The starting design was a 63-residue minibinder with three helices, modelled against spermatogenesis-associated protein 4 from Cnidaria, possibly just one domain of that protein.

Target sequence: MAHVLPREVLKWLQSLELSYPIHNSKRDFSNGYLIAEIFSWYYPQEIQIHMFQNGKSIESKISNWSLLQKLFNRLAFNIPKEEIDATIHCKSGAAVLLLQRIYMTLTQRSVPAFVESDIDF

Starting binder: PTPIYPLLEHLPPAVRARVLALMREHRAASYTPGEDPVREQRRLFREIKTIVRADLARQARNQ

The predicted pose of the binder on its target:
Amino acid sequence: MAHVLPREVLKWLQSLELSYPIHNSKRDFSNGYLIAEIFSWYYPQEIQIHMFQNGKSIESKISNWSLLQKLFNRLAFNIPKEEIDATIHCKSGAAVLLLQRIYMTLTQRSVPAFVESDIDF
Amino acid sequence: PTPIYPLLEHLPPAVRARVLALMREHRAASYTPGEDPVREQRRLFREIKTIVRADLARQARNQ
């Protein structure tokens, strides 16, 4: 269950009209590009999506996540470094946990079916 | 900064549809730059804010 997006999170992601379909969340969110698109929908003045690269190389991932960390700092959105690193390396459950944190922060809703202790990195 | 997207659920359907169309244009300007994409995005965001603020103000008067 920790590897599957909750229904409410998946419906929310679909409502954001992201540029790429979500087929495998751990691979699809690893480079940070779709995360940047999510935030560009909520904060269009805070992020320049053309600065992000939808690539698979570690250089693209590091570049994108550096930009995202600066954005997160400006928005006071605190993500543990361990979760960012786990997401970059496609660790099981990492993207799901991250998306739940983003969902709760941006929508001001809870995810009652998921608890952080159910995910082991 | 105050996010725009959560405010859309409080708008009448016709107003929400208009704002969503403008948000799609704003995003598209990032991917397919015209003569001055930053200026176009700024113009679109001002229009979005104007529409949202006007409708929320109308709702507050009617409440």
């Amino acid at each position: 269950m920790a590897h599957v997006l909750p229904r409410e999170v998946l419906k929310w992601l679909q409502s954001l009209e992201l540029s790429y379909p979500i087929h495998n969340s751990k691979r699809d969110f690893s480079n940070g590009y779709l995360i940047a698109e999510i935030f560009s929908w909520y904060y269009p003045q805070e992020i320049q999506i053309h600065m992000f690269q939808n690539g698979k190389s570690i250089e693209s991932k590091i570049s994108n996540w550096s930009l995202l960390q600066k954005l997160f700092n400006r928005l006071a959105f605190n993500i543990p470094k361990e979760e960012i690193d786990a997401t970059i390396h496609c660790k099981s459950g990492a993207a799901v946990l991250l998306l739940q944190r983003i969902y709760m922060t941006l929508t001001q809703r809870s995810v009652p079916a998921f608890v952080e202790s159910d995910i082991d990195f | 900064p105050t996010p725009i997207y959560p405010l859309l659920e409080h708008l009448p359907p016709a107003v929400r549809a208009r704002v969503l169309a403008l948000m799609r244009e704003h995003r598209a300007a990032s991917y397919t730059p015209g003569e001055d994409p930053v200026r176009e995005q700024r113009r679109l965001f001002r229009e979005i804010k104007t529409i949202v603020r006007a409708d929320l103000a109308r709702q507050a008067r009617n409440q």

The binder sat mainly on the target's helical stretch from W41 to Q45. At its N-terminus, P1, P3 and P6 lay against the target's Y42 and Y43, I4 made a backbone hydrogen bond with Y42, and Y5 reached across to S15 and L16. From the second helix, M23 and R27 met the target's W41, R24 formed a salt bridge with E17, and Y31 hydrogen-bonded to E37. The third helix placed F45 on the target's P44 and Q45.

All structures and effects here were computed by comparing predicted interfaces, and none was measured. Each variant was built on the best design so far, called the parent.

## Variant 1: Y5A + H10R

Both changes fell in the first helix. Y5 had hydrogen-bonded to the side chain and backbone of the target's S15 and rested against L16, W41 and Y42, while H10 had no stable partner. The pair produced weaker predicted binding.

The variant could not be placed on the target with confidence, so there were no new contacts to read. Removing a well-connected aromatic ring was the likelier cause, although the arginine may have contributed.

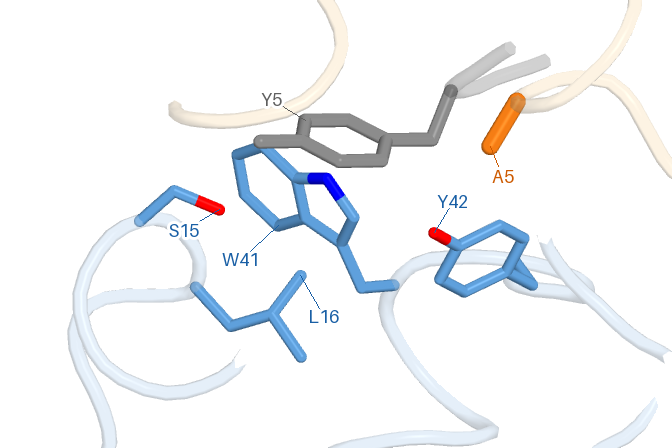
The binder's Y5A change beside target S15, L16, W41 and Y42, with the old side chain gray, the new one orange and target residues blue. These views use one predicted model apiece and draw its polar contacts as dashes; a bond that most other predictions lack is treated as absent in the text.

## Variant 2: I4E + R27Y

I4, in the first helix, had bonded to the target's Y42 through its backbone. R27, in the second, had hydrogen-bonded to the backbone of target L16 and E17 and lain against W41. In the predicted comparison, the parent had a large advantage.

Again no reliable binding position emerged. Tyrosine cannot reproduce the way arginine donates hydrogen bonds to several carbonyls at once, and glutamate brought a charge close to an aromatic patch. Either could have been responsible.

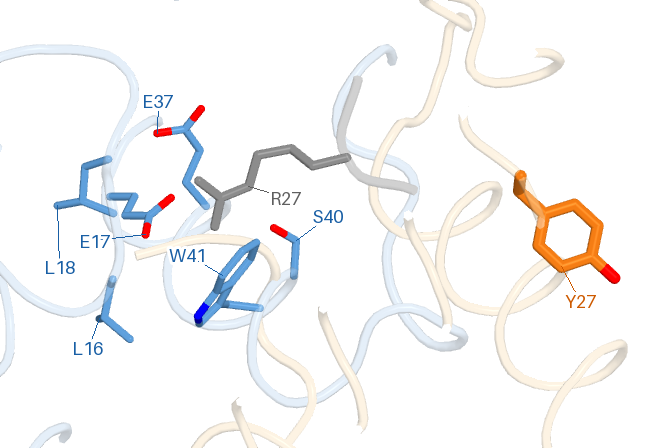
R27Y, with the variant overlaid on the parent's pose, near target L16, E17, E37, S40 and W41.

## Variant 3: R53K

This change swapped one positive side chain for another in the third helix, where R53 had made no lasting contact with the target. Under R53K, the modelled interface became stronger.

The lysine made no lasting contact either, so the contacts did not explain the gain. R53K was carried forward.

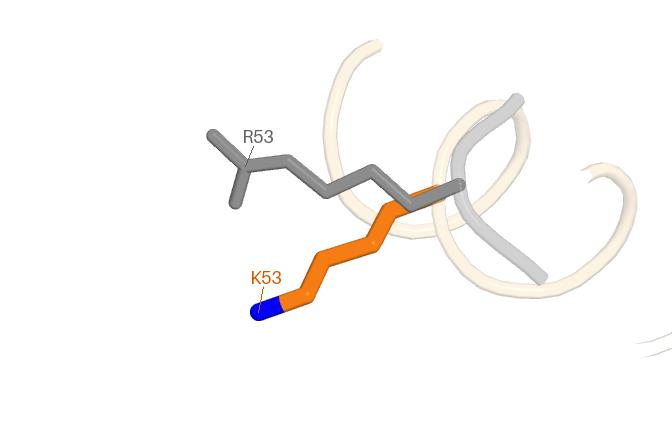
R53K on the binder, with no target residue near enough to be drawn.

## Variant 4: T32I + A60R

T32 lay in the loop after the second helix and A60 near the end of the third, and neither had engaged the target. In the modelled complex, this variant bound far more favorably than the parent.

Neither new side chain found a steady partner. Nearby, the binder's P37 came to rest on target H50, while S30 and Y31 lost their packing against target I49. A rearrangement around the loop may have helped, but such modest differences hardly accounted for so large a gain, and neither change could be credited alone. Both were kept.

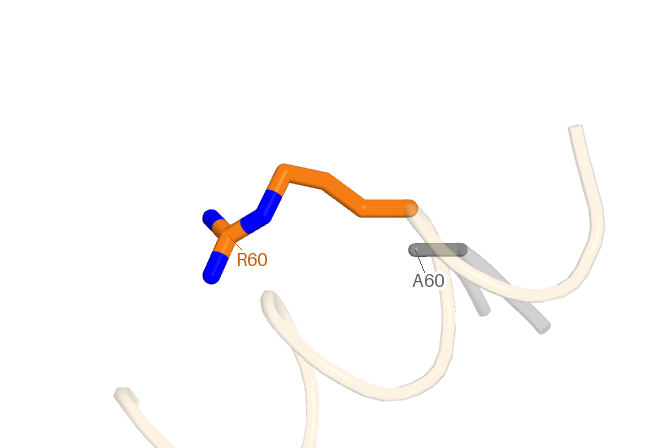
A60R on the binder, with no target residue within drawing range.

## Variant 5: V38N

V38, early in the third helix, had only grazed the target's Q48 and H50. Predicted binding by the V38N variant trailed far behind that of the parent.

The asparagine did form a hydrogen bond with target Q48, but the binder's R27 lost its bond to the backbone of target E37. Perhaps the polar side chain disturbed the seating of the neighboring helix. A new hydrogen bond at the rim can be worth little, since both partners must give up water to make it.

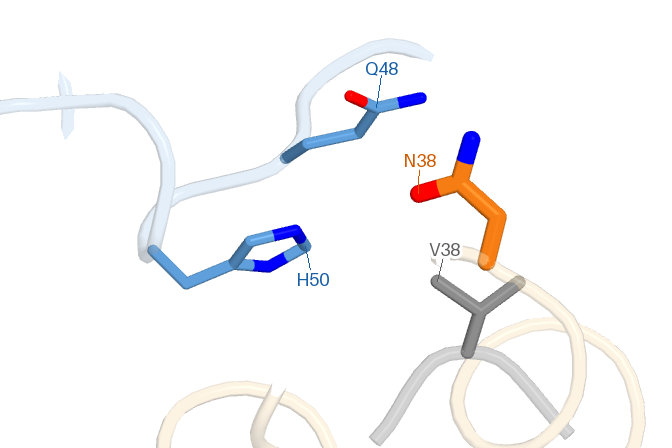
V38N next to target Q48 and H50.

## Variant 6: L20I

L20, in the second helix, had been in marginal contact with the target's W41. Replacing it with its isomer produced much weaker predicted binding.

The isoleucine no longer reached the target, and one turn along, the binder's R24 lost its packing against target E17. Isoleucine branches closer to the backbone and suits a helix less well, so it may have unsettled this part of the binding face. Still, the effect was large for so little visible difference.

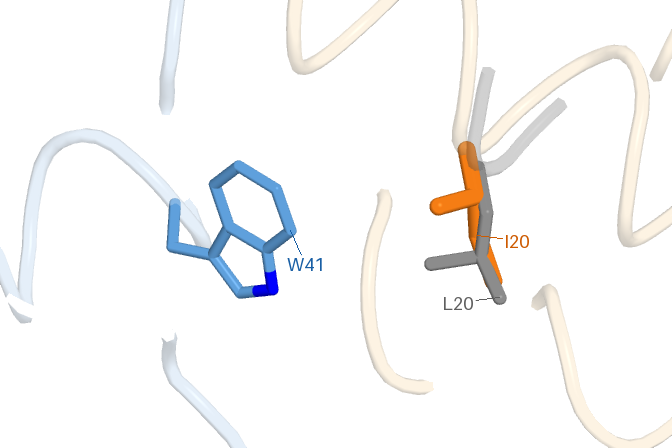
L20I beside target W41.

## Variant 7: P3Q + E9D

P3, in the N-terminal loop, had nestled against the target's Y42 and Y43, while E9, in the first helix, only brushed target R109 in this parent. The predicted comparison favored the parent by a wide margin.

The variant had no dependable placement. Proline stacks well on aromatic rings and stiffens the chain, and glutamine would have given up both benefits. Aspartate is also a poorer helix former than glutamate, so the cost could not be assigned to one change.

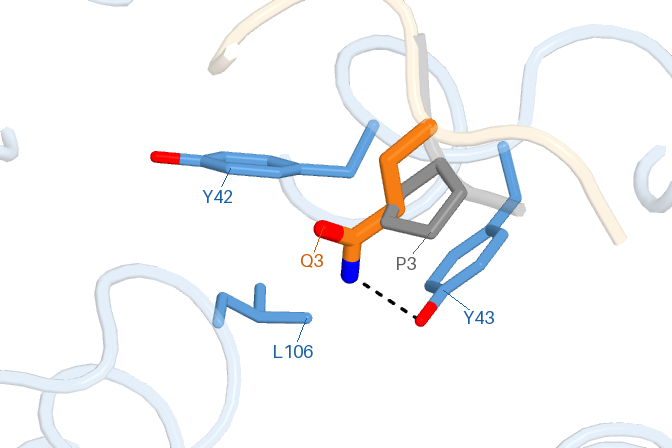
P3Q near target Y42, Y43 and L106.

## Variant 8: Y31R + V52I

Y31, at the end of the second helix, was by now hydrogen-bonded to the target's Y33. V52, in the third helix, had no regular contact. Under these changes, the predicted interface grew stronger.

R31 formed a salt bridge with target E37, hydrogen-bonded to S19 and lay along I49, while I52 just reached target F121. The whole binder also shifted. Its T2 gained packing on target I119 and backbone hydrogen bonding with D120, as its P1 left target E46 and its P37 left H50.

Arginine seemed well suited to a spot offering an acid, a hydroxyl and a hydrophobic side chain, though its share could not be separated from that of I52 or the shift. Both changes passed into the new parent.

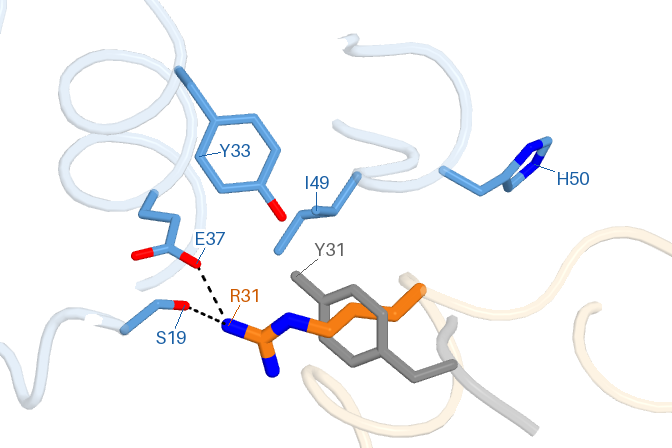
Y31R, with the earlier binder overlaid on the new pose, among target S19, Y33, E37, I49 and H50.

## Variant 9: Y5A

This time Y5 was changed alone. It had retained its hydrogen bonds to the target's S15 and its packing on L16, W41 and Y42. In the model, the variant bound much less favorably than the parent.

Alanine still touched target W41 and Y42 but reached neither S15 nor L16, and the binder's T2 came away from target I119. Here the loss belonged to position 5, probably because a methyl group left much of the hydrophobic site empty.

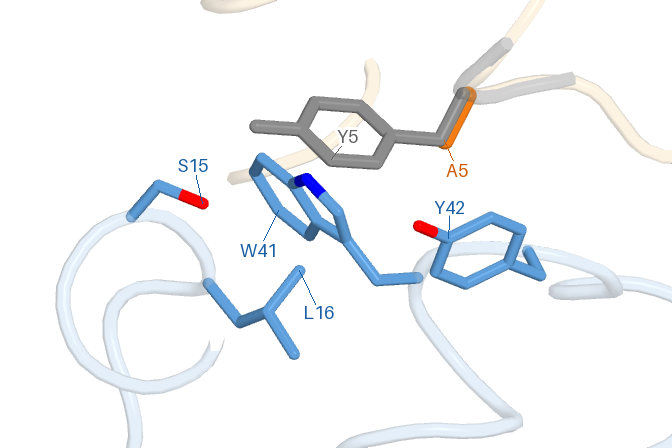
Y5A against target S15, L16, W41 and Y42.

## Variant 10: Y5Q + I32L

Glutamine replaced Y5 in its site among target S15, L16, W41 and Y42, and leucine replaced loop residue I32, which had lightly touched target H50. Predicted binding fell well short of the parent's.

Q5 hydrogen-bonded to target W41 and stayed against W41 and Y42, but lost S15 and L16. L32 made no steady contact. Elsewhere, the binder's T2 and S30 lost hydrogen bonds and R27 left target I49, while P1, L7 and S30 picked up packing. A polar amide was probably a poor filling for so hydrophobic a site, although I32L may have added to the cost.

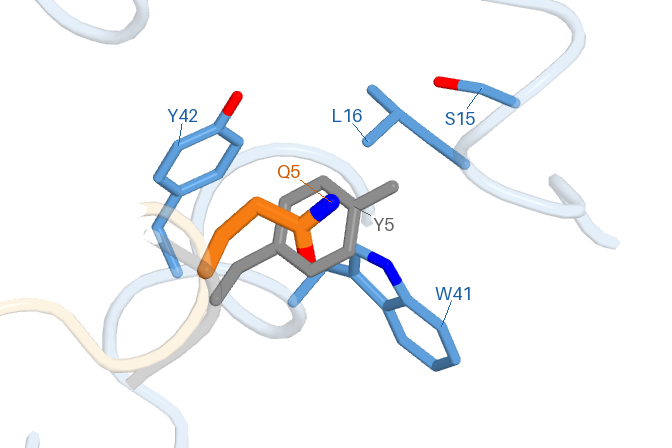
Y5Q with target S15, L16, W41 and Y42.

## Variant 11: M23V + R27Q

These second-helix residues had both leaned on the target's W41. R27 had also hydrogen-bonded to target S40 and to the backbone of L16, E17 and E37, and packed against I49. Shortening both produced far weaker predicted binding.

The model could not settle on a position for this variant. Valine has less reach than methionine, and glutamine lacks arginine's length and charge, so W41 and the surrounding carbonyls were probably left poorly served. Both replacements of R27 had now fared badly, but neither had been made alone.

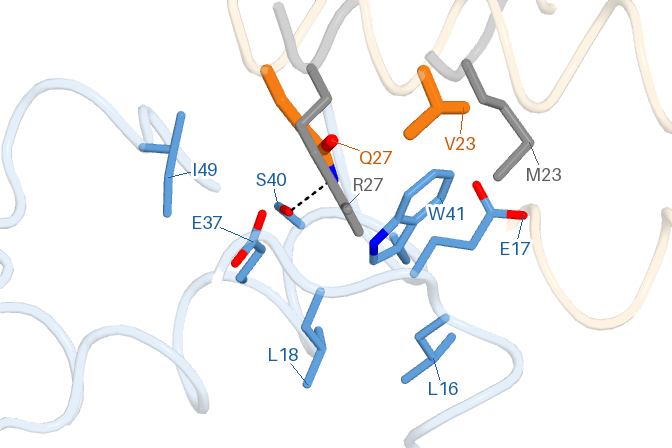
R27Q and M23V near target L16, E17, E37, S40, W41 and I49.

## Variant 12: R24A + S30E

In the second helix, R24 had packed on and formed a salt bridge with the target's E17. S30 had sat against target I49, hydrogen-bonded to the backbone of I47, I49 and H50. The predicted advantage lay heavily with the parent.

No trustworthy complex was obtained. Alanine removed a charge pair, and glutamate probably crowded a place where a small hydroxyl had fitted close to the target's main chain. Their separate costs remained unknown.

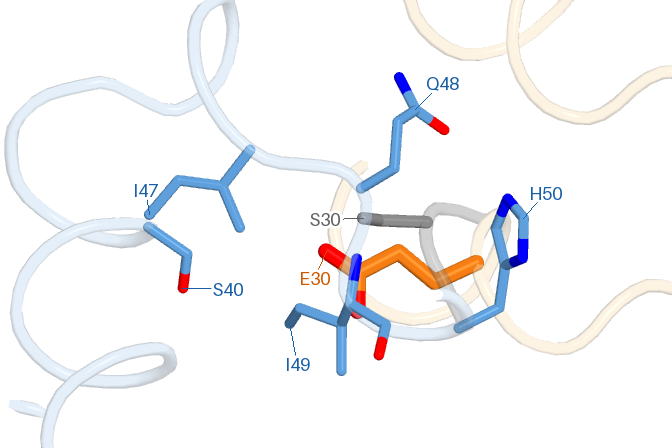
S30E, with the variant overlaid on the parent's pose, beside target S40, I47, Q48, I49 and H50.

## Variant 13: P6F + H10Q

In the first helix, P6 had rested on the target's Y42, and H10 had come to lie against target V111 and F114. Under this pair, the modelled interface became much weaker.

The variant's position was too uncertain to yield contacts. Phenylalanine may have been too bulky for the proline's place, and glutamine removed a flat ring from a hydrophobic surface.

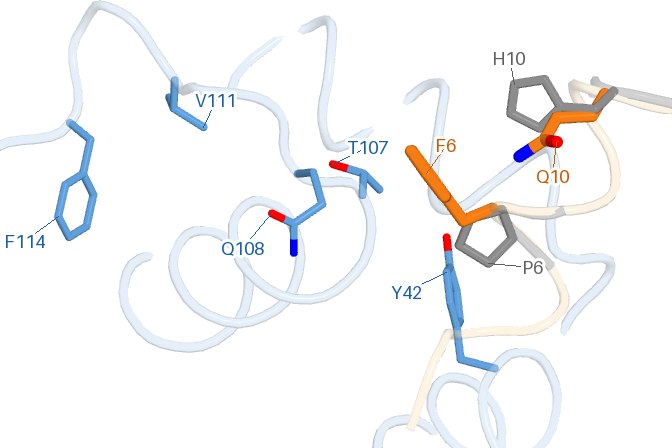
P6F and H10Q near target Y42, T107, Q108, V111 and F114.

## Variant 14: T2I + Y5L

T2, in the N-terminal loop, had packed on the target's I119 and F121 and hydrogen-bonded to the backbone of D120. Y5 had occupied its usual site among target S15, L16, W41 and Y42. In the modelled complex, the variant bound about as favorably as the parent.

I2 left its old partners and only skimmed target Y42, Y43 and Q45. L5 kept W41 and Y42 but lost S15 and L16. The binder's R27 also lost target L16, E17 and I49, while R31 gained a hydrogen bond to target Y33.

It was hard to explain a tie from so many losses. Set against alanine and glutamine, leucine suggested that hydrophobic bulk mattered more at position 5 than the bonds to S15, though T2I may have compensated. The parent was retained.

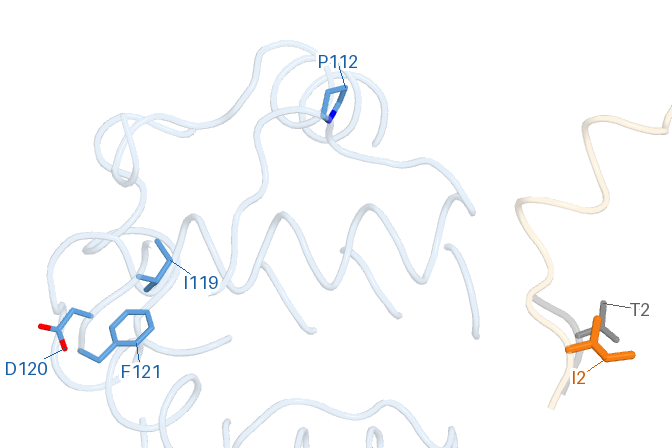
T2I near target P112, I119, D120 and F121.

## Variant 15: P33T

P33, in the loop between the second and third helices, had packed against the target's H50. Predicted binding by P33T trailed that of the parent.

Threonine made no stable contact. The binder's T2 lost target I119 and a hydrogen bond to D120, and R27 lost I49, while P1, R27 and S30 gained packing on target E46, E37 and H50, respectively. Such scattered effects suggested that the rigid proline had helped set the binder's position.

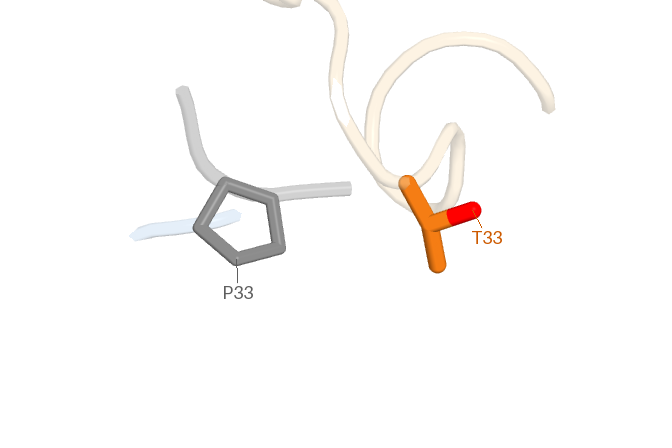
P33T, with the earlier binder overlaid on the new pose and no target residue close enough to be drawn.

## Variant 16: Y5A + P33G

This variant removed both the Y5 ring, from among target S15, L16, W41 and Y42, and the P33 ring, from target H50. The result was much weaker predicted binding.

A5 kept only target W41 and Y42, G33 had no steady partner, and the binder's T2 lost its hold on target I119 and D120. Y5A alone had already been very costly, so any added penalty from a flexible glycine could not be resolved.

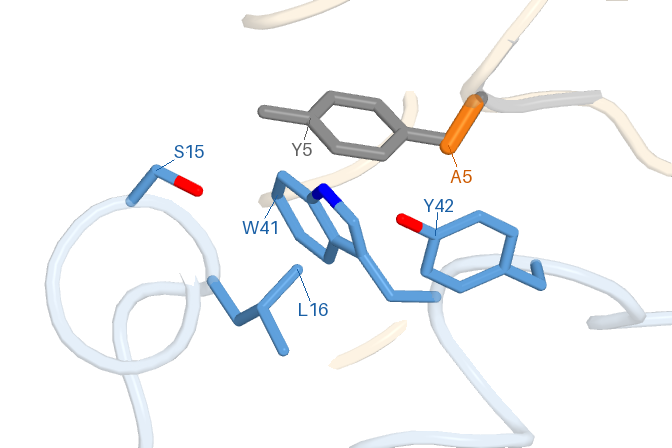
Y5A in the site formed by target S15, L16, W41 and Y42.

## The best design

The best design was variant 8, carrying Y31R + T32I + V52I + R53K + A60R, and it was predicted to bind far better than the start.

Final binder: PTPIYPLLEHLPPAVRARVLALMREHRAASRIPGEDPVREQRRLFREIKTIIKADLARQRRNQ

Its interface was modelled with confidence and extended onto the target's C-terminal stretch. K53 and R60, which had no steady contacts when introduced, now took part: K53 lay against target E116, I119 and F121, and R60 against F114 and V115.

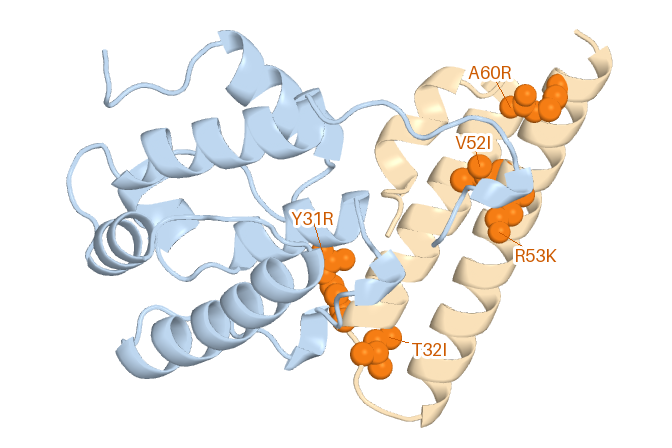
The final complex, with the target pale blue, the binder pale orange and the side chains that differ from the start shown as orange spheres.

## What this target wants

The predictions favored a binder that covered the target's W41, Y42 and Y43 with a large hydrophobic side chain at position 5, compact prolines at 3 and 6, and long side chains at 20 and 23. On the polar side, they favored arginines at 24, 27 and 31, facing target E17, E37 and nearby backbone carbonyls. A small serine at 30 and a rigid proline at 33 suited the target's I47 to H50 segment, while the binder's N-terminus and third helix shared the hydrophobic surface of target F114, I119 and F121.

They disfavored alanine at 5, isoleucine at 20, asparagine at 38 and threonine at 33, each tested alone. The preferences at 3, 6, 23, 24, 27, 30 and 31 rested on paired changes and were less certain.